The starting design is a 68-residue helical minibinder, and the model finds no dependable way to seat it on its target, a response regulator receiver protein from Sphingomonadaceae.

Target sequence: MVLVVESDAGLRRAMHLLLIARGYGVKAYADEGFLIGDPATRDGACLIAEYRPPYADGIGLLRQLRAARWHHPAILTTDDRSAETESRAHGAGYAHVLRKPFAHHVLLDLVDGVLSRGPRQARE

Starting binder sequence: MTEEEKKALEEAGKEIKKIYLKYRGPEMAKKAEKLVERLSPAVAEILLEALPKVSDEKIVKFVDEELQ

The predicted pose of the binder on its target:
């Protein structure tokens, strides 16, 4: 199951469809508070989280999940192109930083990749 | 907005209208097309990728939620 945090409702719904179309189970949330409050997050095998302060803090979210011993791979999405943000994301445990706007096939390739190399294999 | 982006929005709108017509009728299908044409180009490209790979029910649910 892929966990998605995306504040834009249209993009969130579209990412949900895209990942389902690729054969993944998906849970999508408007913000990190909804994800943290959902018991189903323990069954997540991958996180895709937005970083767009002050509206979305995917970096803080993964730090919190790691502290709670959630160790699955994660991908950050952001429109911030700075090396500082990329370094902070990597330091928090993100495997990849994906810049917005992104091509949908790039997202799919990243998800396929992290799930093939993560604790659980990708499901087709 | 680029010509490629405009084309993606128009194409996504036409495909969504075609599907939505089967389930919600012509008036709602026209509304669905107009809604899709107002989405971001990135969302439109995602829709075009997903349309042949998911059931009509999931497409109708997507549009139902966007119209709310």
């Amino acid at each position: 199951m892929v966990l998605v945090v995306e504040s834009d409702a249209g993009l969130r719904r579209a990412m949900h469809l895209l990942l389902i179309a690729r054969g993944y189970g998906v849970k999508a949330y408007a913000d990190e508070g909804f994800l943290i409050g959902d018991p189903a997050t323990r069954d997540g095998a991958c996180l895709i989280a937005e970083y767009r302060p002050p509206y979305a803090d995917g970096i803080g979210l993964l730090r919190q999940l790691r502290a709670a011993r959630w160790h699955h791979p994660a991908i950050l999405t952001t429109d911030d192109r700075s090396a500082e943000t990329e370094s902070r994301a990597h330091g928090a445990g993100y495997a990849h930083v994906l810049r917005k706007p992104f091509a949908h096939h790039v997202l799919l390739d990243l998800v396929d990749g992290v799930l093939s190399r993560g604790p659980r294999q990708a499901r087709e | 907005m680029t010509e490629e982006e405009k084309k993606a929005l128009e194409e996504a709108g036409k495909e969504i209208k075609k599907i939505y017509l089967k389930y919600r009728g012509p008036e709602m299908a026209k509304k669905a097309e107009k809604l899709v044409e107002r989405l971001s180009p990135a969302v439109a490209e995602i829709l075009l990728e997903a349309l042949p790979k998911v059931s009509d029910e999931k497409i109708v649910k997507f549009v139902d939620e966007e119209l709310q």

All structures and effects described here are computed predictions, plausible but unverified by experiment. Each mutant carries one substitution and is compared with the parent sequence, meaning the best design up to that point.

What happens when E49K reverses a charge in the binder's third helix?

Prediction: The substitution is expected to help, and it enters the parent sequence. The binder now takes up a defined position, although K49 makes no lasting contact with the target. A change in charge balance may contribute, but the contacts do not explain the gain.

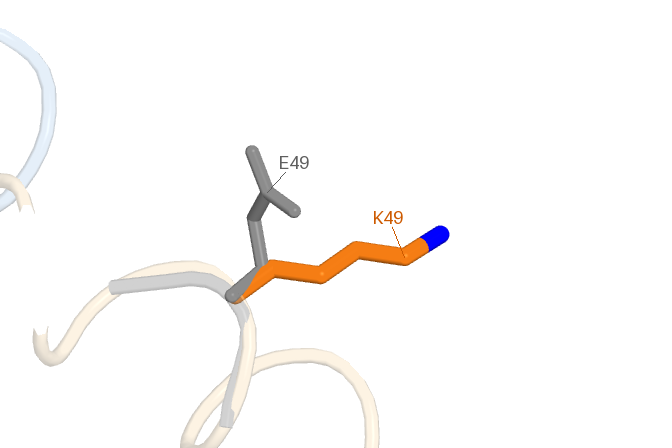
The binder's E49K substitution, with the old side chain in gray and the new one in orange; target residues, blue in these close-ups, are too distant to appear here. Throughout, dashed lines are the polar contacts of just the one model drawn; the text goes by what most predictions agree on, which may be fewer bonds.

How does the same reversal fare in the binder's fourth helix, as E66K?

Prediction: This mutant is a far poorer predicted binder. E66 lies against the target's R13 and forms a salt bridge with it. Lysine would put two positive charges together, which probably explains why the binder loses its defined position.

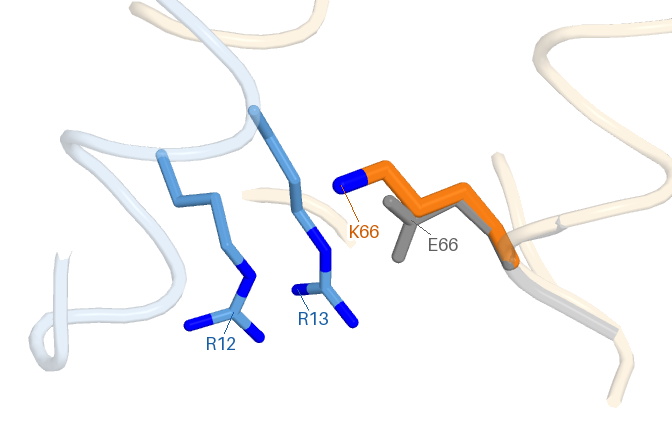
E66K beside the target's R12 and R13.

What does K53N, a shorter and uncharged side chain in the third helix, do for the binder?

Prediction: The modelled interaction gets much weaker. K53 rests on the target's A21, and with asparagine no reliable arrangement emerges. Lysine's long hydrocarbon stem may supply a nonpolar contact that asparagine cannot reach.

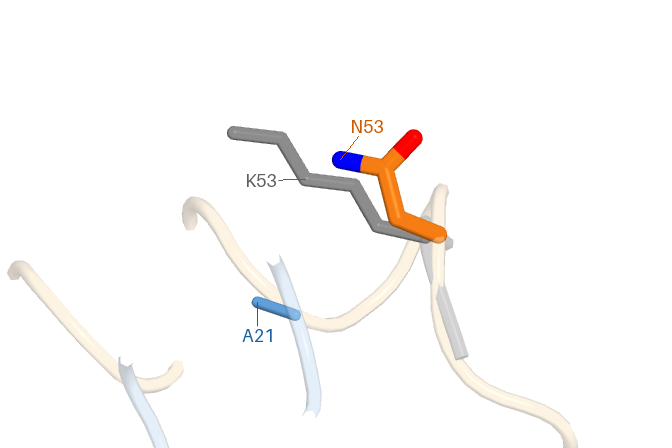
K53N with the target's A21.

Does it matter if I46L exchanges a binder isoleucine for its isomer?

Prediction: It is expected to hurt badly. I46, in the third helix, nestles among the target's A14, L17 and L18, whereas the leucine mutant has no settled placement. Leucine branches one carbon farther from the backbone, so this nonpolar patch seems sensitive to shape.

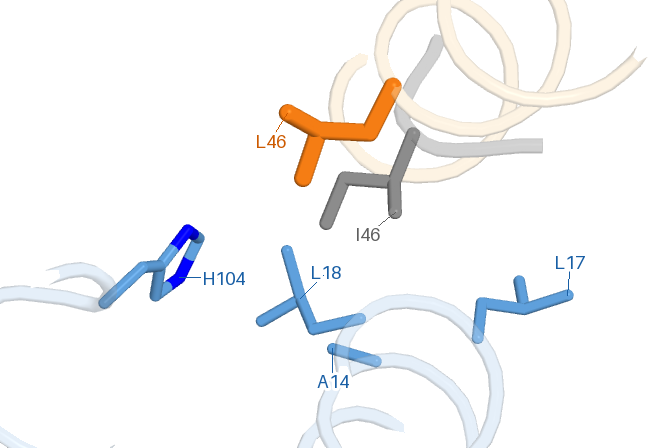
I46L among target residues A14, L17, L18 and H104.

What follows when F62I replaces an aromatic ring in the binder's fourth helix?

Prediction: A much poorer predicted binder results. F62 lies across R13, H16 and L17 on a target helix, and with isoleucine the model cannot place the binder reliably. A compact, branched side chain probably cannot cover the same surface as a broad, flat ring.

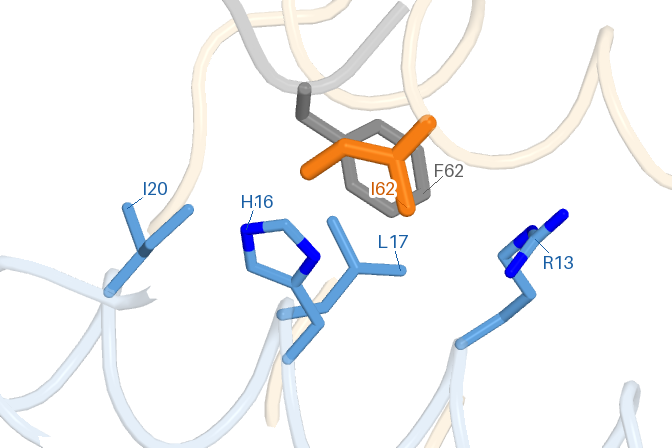
F62I facing the target's R13, H16, L17 and I20.

And what of leucine at that binder position, F62L?

Prediction: Here too the modelled interaction gets far weaker. The parent's contacts with target residues R13, H16 and L17 give way to an uncertain placement. Two differently branched replacements behave alike, suggesting that hydrophobicity alone is not enough. F62 stays.

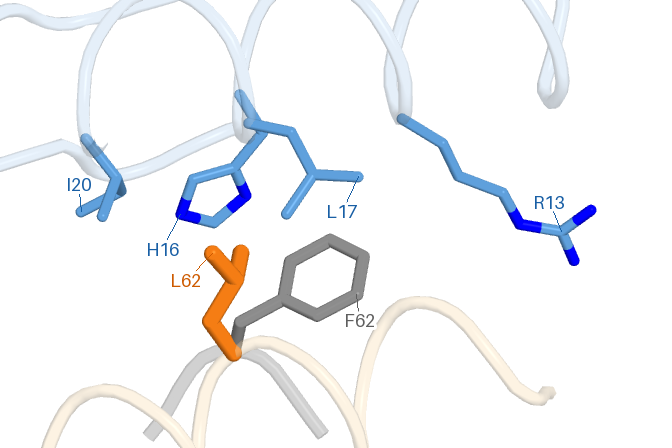
F62L with target residues R13, H16, L17 and I20.

How does the binder respond to E65N, which puts a short amide in place of an acid in the fourth helix?

Prediction: It becomes a far better predicted binder, and N65 is carried forward. E65 only grazes the target's H16 and K27. Asparagine sits against H16 and forms a hydrogen bond to the backbone of A28, on a target strand. Its length and polar groups appear well matched to that backbone.

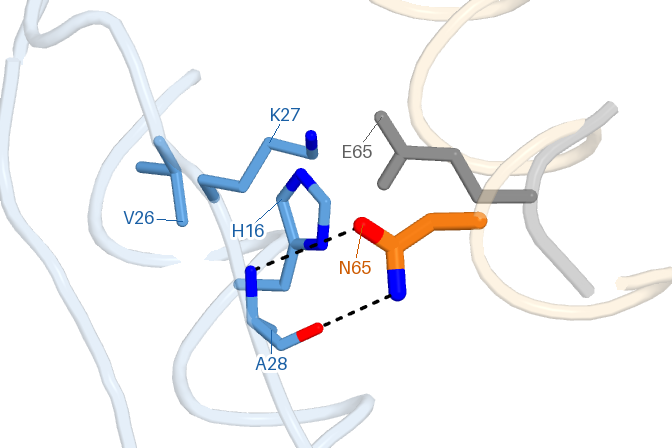
E65N near the target's H16, V26, K27 and A28.

What if N65M makes this binder side chain longer and nonpolar?

Prediction: The substitution is expected to hurt, so N65 remains. Methionine touches the target's H16, K27 and A28, but the hydrogen bond to A28 is gone. The added packing apparently does not repay the loss of that directional bond.

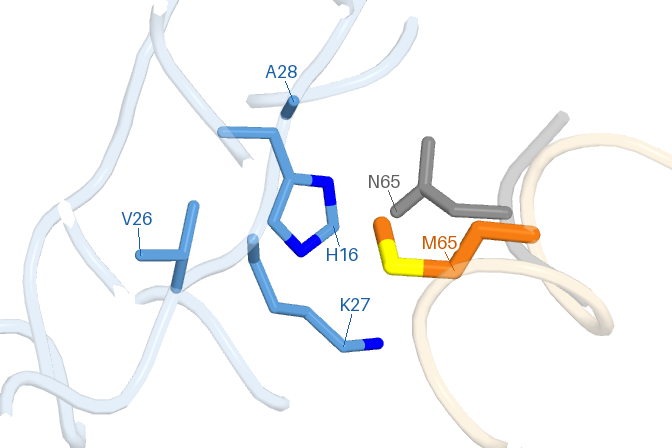
N65M alongside target residues H16, V26, K27 and A28.

What comes of enlarging a small residue in the binder's third helix with A50V?

Prediction: The modelled interaction gets stronger, and V50 joins the parent sequence. Alanine scarcely reaches the target's L17 and A21, while valine fits against both and also meets the target's I20. Filling this nonpolar space seems to outweigh a contact lost between the binder's I46 and the target's H104.

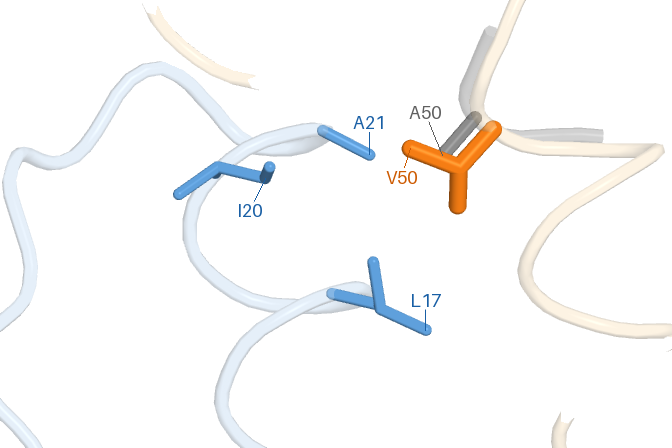
A50V opposite the target's L17, I20 and A21.

What is the effect of E66D, which keeps the binder's negative charge on a shorter side chain?

Prediction: This is a poorer predicted binder, and E66 is retained. Aspartate still lies against the target's R13 and still forms the salt bridge, so the contacts do not account for the difference. Glutamate's extra carbon may allow a more comfortable geometry.

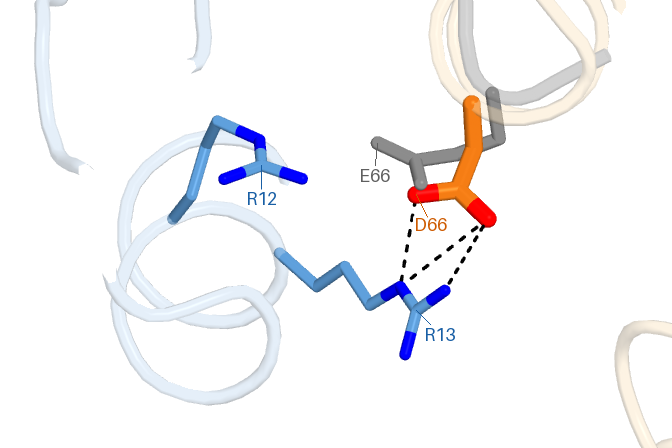
E66D next to target residues R12 and R13.

How does adding a hydroxyl to the binder's ring, F62Y, play out?

Prediction: It is expected to hurt greatly. Tyrosine keeps the contacts with the target's R13, H16 and L17, but the binder's K58 no longer touches the target's I20. The hydroxyl may be costly to bury or may nudge the fourth helix aside. Phenylalanine is kept.

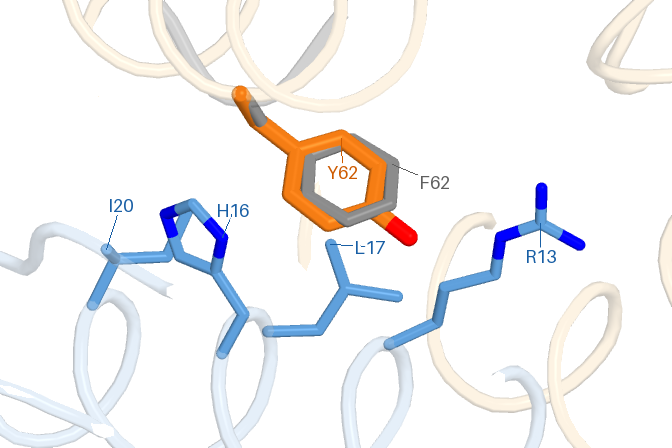
F62Y and the target's R13, H16, L17 and I20.

What happens when K58F brings another aromatic ring into the binder's fourth helix?

Prediction: The modelled interaction becomes far weaker. K58 leans on the target's I20, and the mutant finds no dependable position. Although that partner is nonpolar, a rigid ring may fit beside it less readily than a slender, flexible lysine.

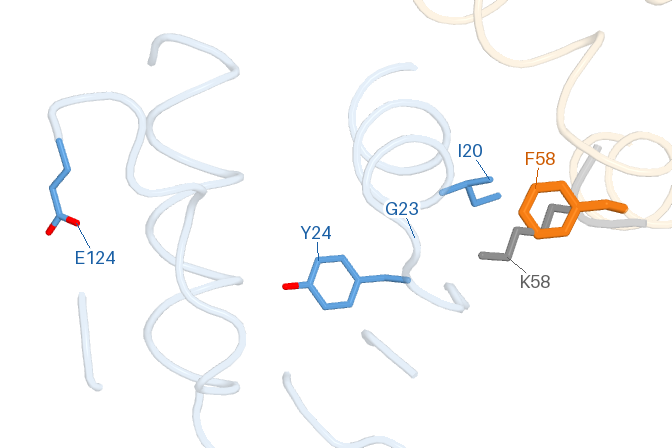
K58F with target residues I20, G23, Y24 and E124.

With V50 now in the binder, how does N65M fare?

Prediction: It gives a far poorer predicted binder than the parent sequence. Methionine contacts the target's H16 and K27 but again gives up the hydrogen bond to A28, and the binder's V50 loses touch with the target's I20. Seeing a penalty in both backgrounds supports the idea that this bond matters.

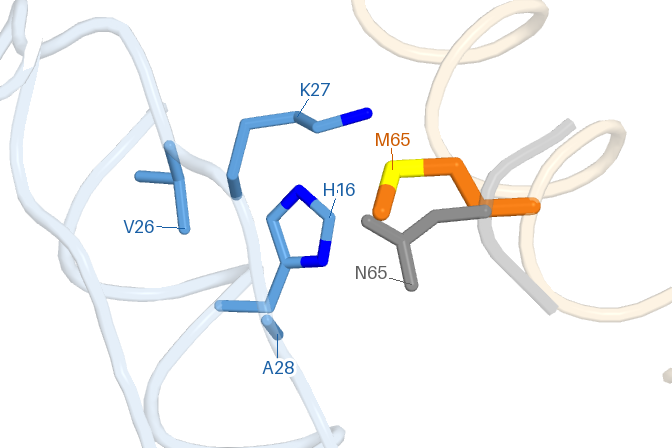
N65M beside the target's H16, V26, K27 and A28.

What does V50K, a long and charged side chain, do in the binder's third helix?

Prediction: This substitution is expected to hurt severely. V50 sits among the target's L17, I20 and A21, and with lysine the binder's placement becomes uncertain. A charge is probably hard to accommodate on such a nonpolar patch.

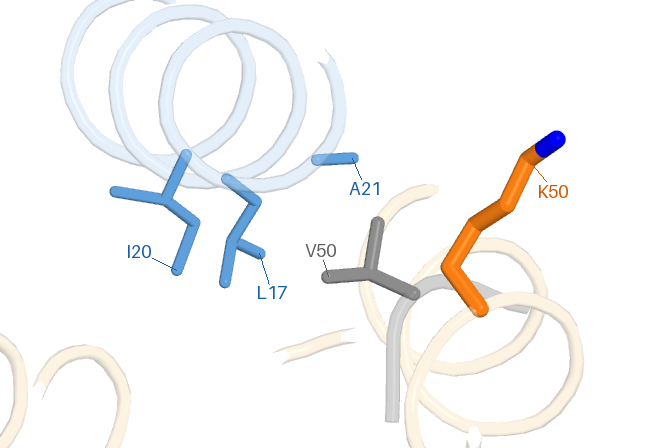
V50K facing target residues L17, I20 and A21.

What about L39F, which puts an aromatic ring in a binder loop?

Prediction: The mutant is a better predicted binder and becomes the parent sequence. Both leucine and phenylalanine rest against the target's R13, so no new partner explains the gain. An aromatic face can interact favorably with arginine's flat, charged end, which is one possible reason.

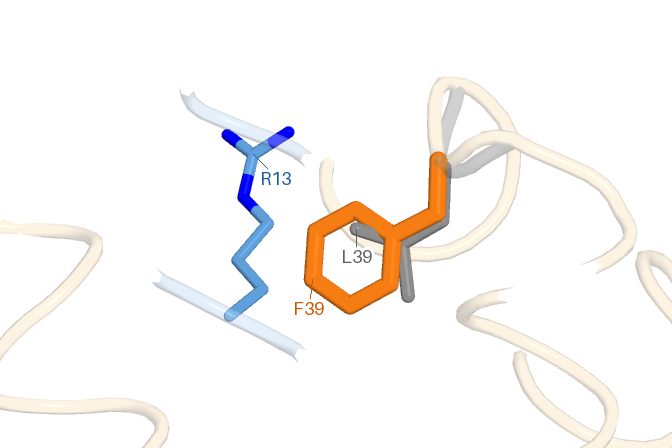
L39F next to the target's R13.

Does trimming a binder loop residue with V54A make a difference?

Prediction: The modelled interaction is essentially unchanged, and the parent keeps V54. Valine touches the target's I20 and A21, while alanine reaches only I20. Nearby, the binder's K58 trades a hydrogen bond to the backbone of the target's Y24 for packing against that residue. This part of the interface seems able to absorb small adjustments.

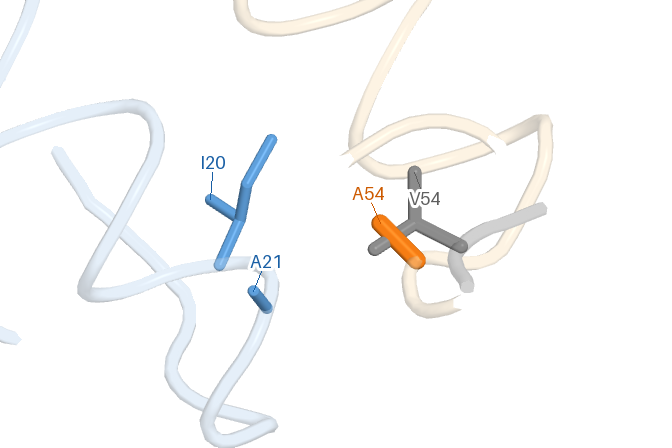
V54A with the target's I20 and A21.

How does the binder take to I46V, which removes a single carbon?

Prediction: It is expected neither to help nor to hurt appreciably, so I46 stays. Valine loses the contact with the target's A14 but holds those with L17 and L18. Like isoleucine, and unlike leucine, it branches right next to the backbone, which may be the shape this site prefers.

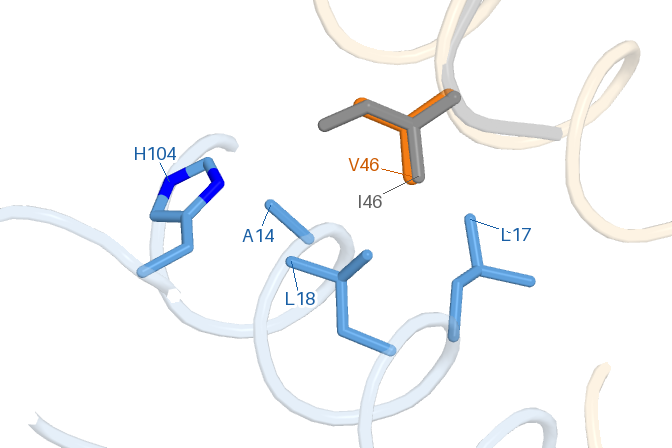
I46V among the target's A14, L17, L18 and H104.

What results when I46Y places a large aromatic side chain at the same binder position?

Prediction: The modelled interaction gets much weaker, and the substitution is not kept. The binder sits differently, with tyrosine meeting the target's L18, H104 and L108 where isoleucine meets A14, L17 and L18. The ring is probably too bulky for the original fit.

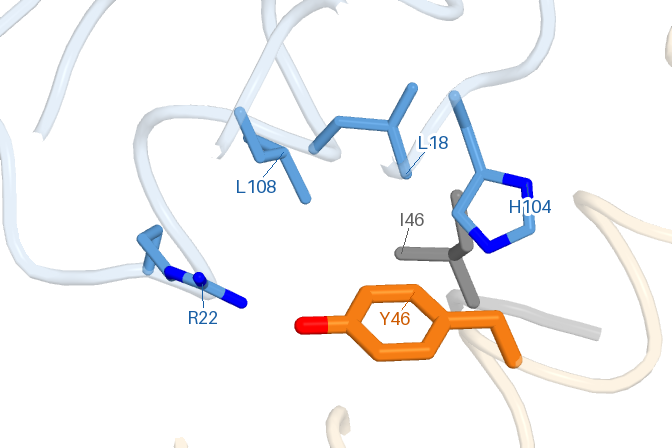
I46Y with target residues L18, R22, H104 and L108.

The best design overall carries L39F, E49K, A50V and E65N. It is a far better predicted binder than the starting design, with a well-defined modelled interface.

Final binder sequence: MTEEEKKALEEAGKEIKKIYLKYRGPEMAKKAEKLVERFSPAVAEILLKVLPKVSDEKIVKFVDNELQ

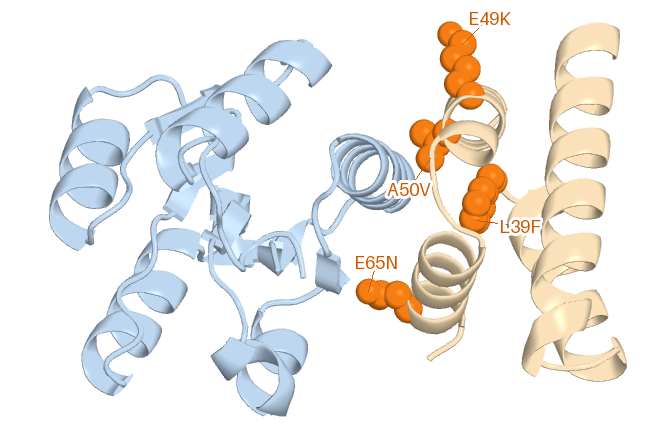
The whole final complex, with the target in pale blue, the binder in pale orange and the side chains that differ from the start as orange spheres.

Against this target, the predictions favor a closely fitted nonpolar surface over the helix bearing A14, L17, L18, I20 and A21. The binder provides it through I46, L47, V50 and V54, with V43 extending the coverage to the target's G10 and R13. Isoleucine or valine suits binder position 46, valine does best of those tried at 50, and position 54 accepts valine or alanine.

Around the target's R13, the predictions favor phenylalanine at binder positions 39 and 62, the latter also covering the target's H16 and L17, and glutamate at 66 for the salt bridge. Polar side chains tie the binder to the target's backbone: in the final design, N65 bonds to the target's A28, and K58 to its G23 and Y24. Lysine is also preferred at binder position 53 and, for reasons the contacts leave open, at 49.

The binder substitutions to avoid, according to the model, are lysine at 50 or 66, a shortened acid at 66, asparagine at 53, phenylalanine at 58, methionine at 65 and tyrosine at 46. Even conservative exchanges, such as leucine at 46 or isoleucine, leucine or tyrosine at 62, are expected to cost a great deal, which suggests that the center of this interface depends on exact shape as well as on chemical class.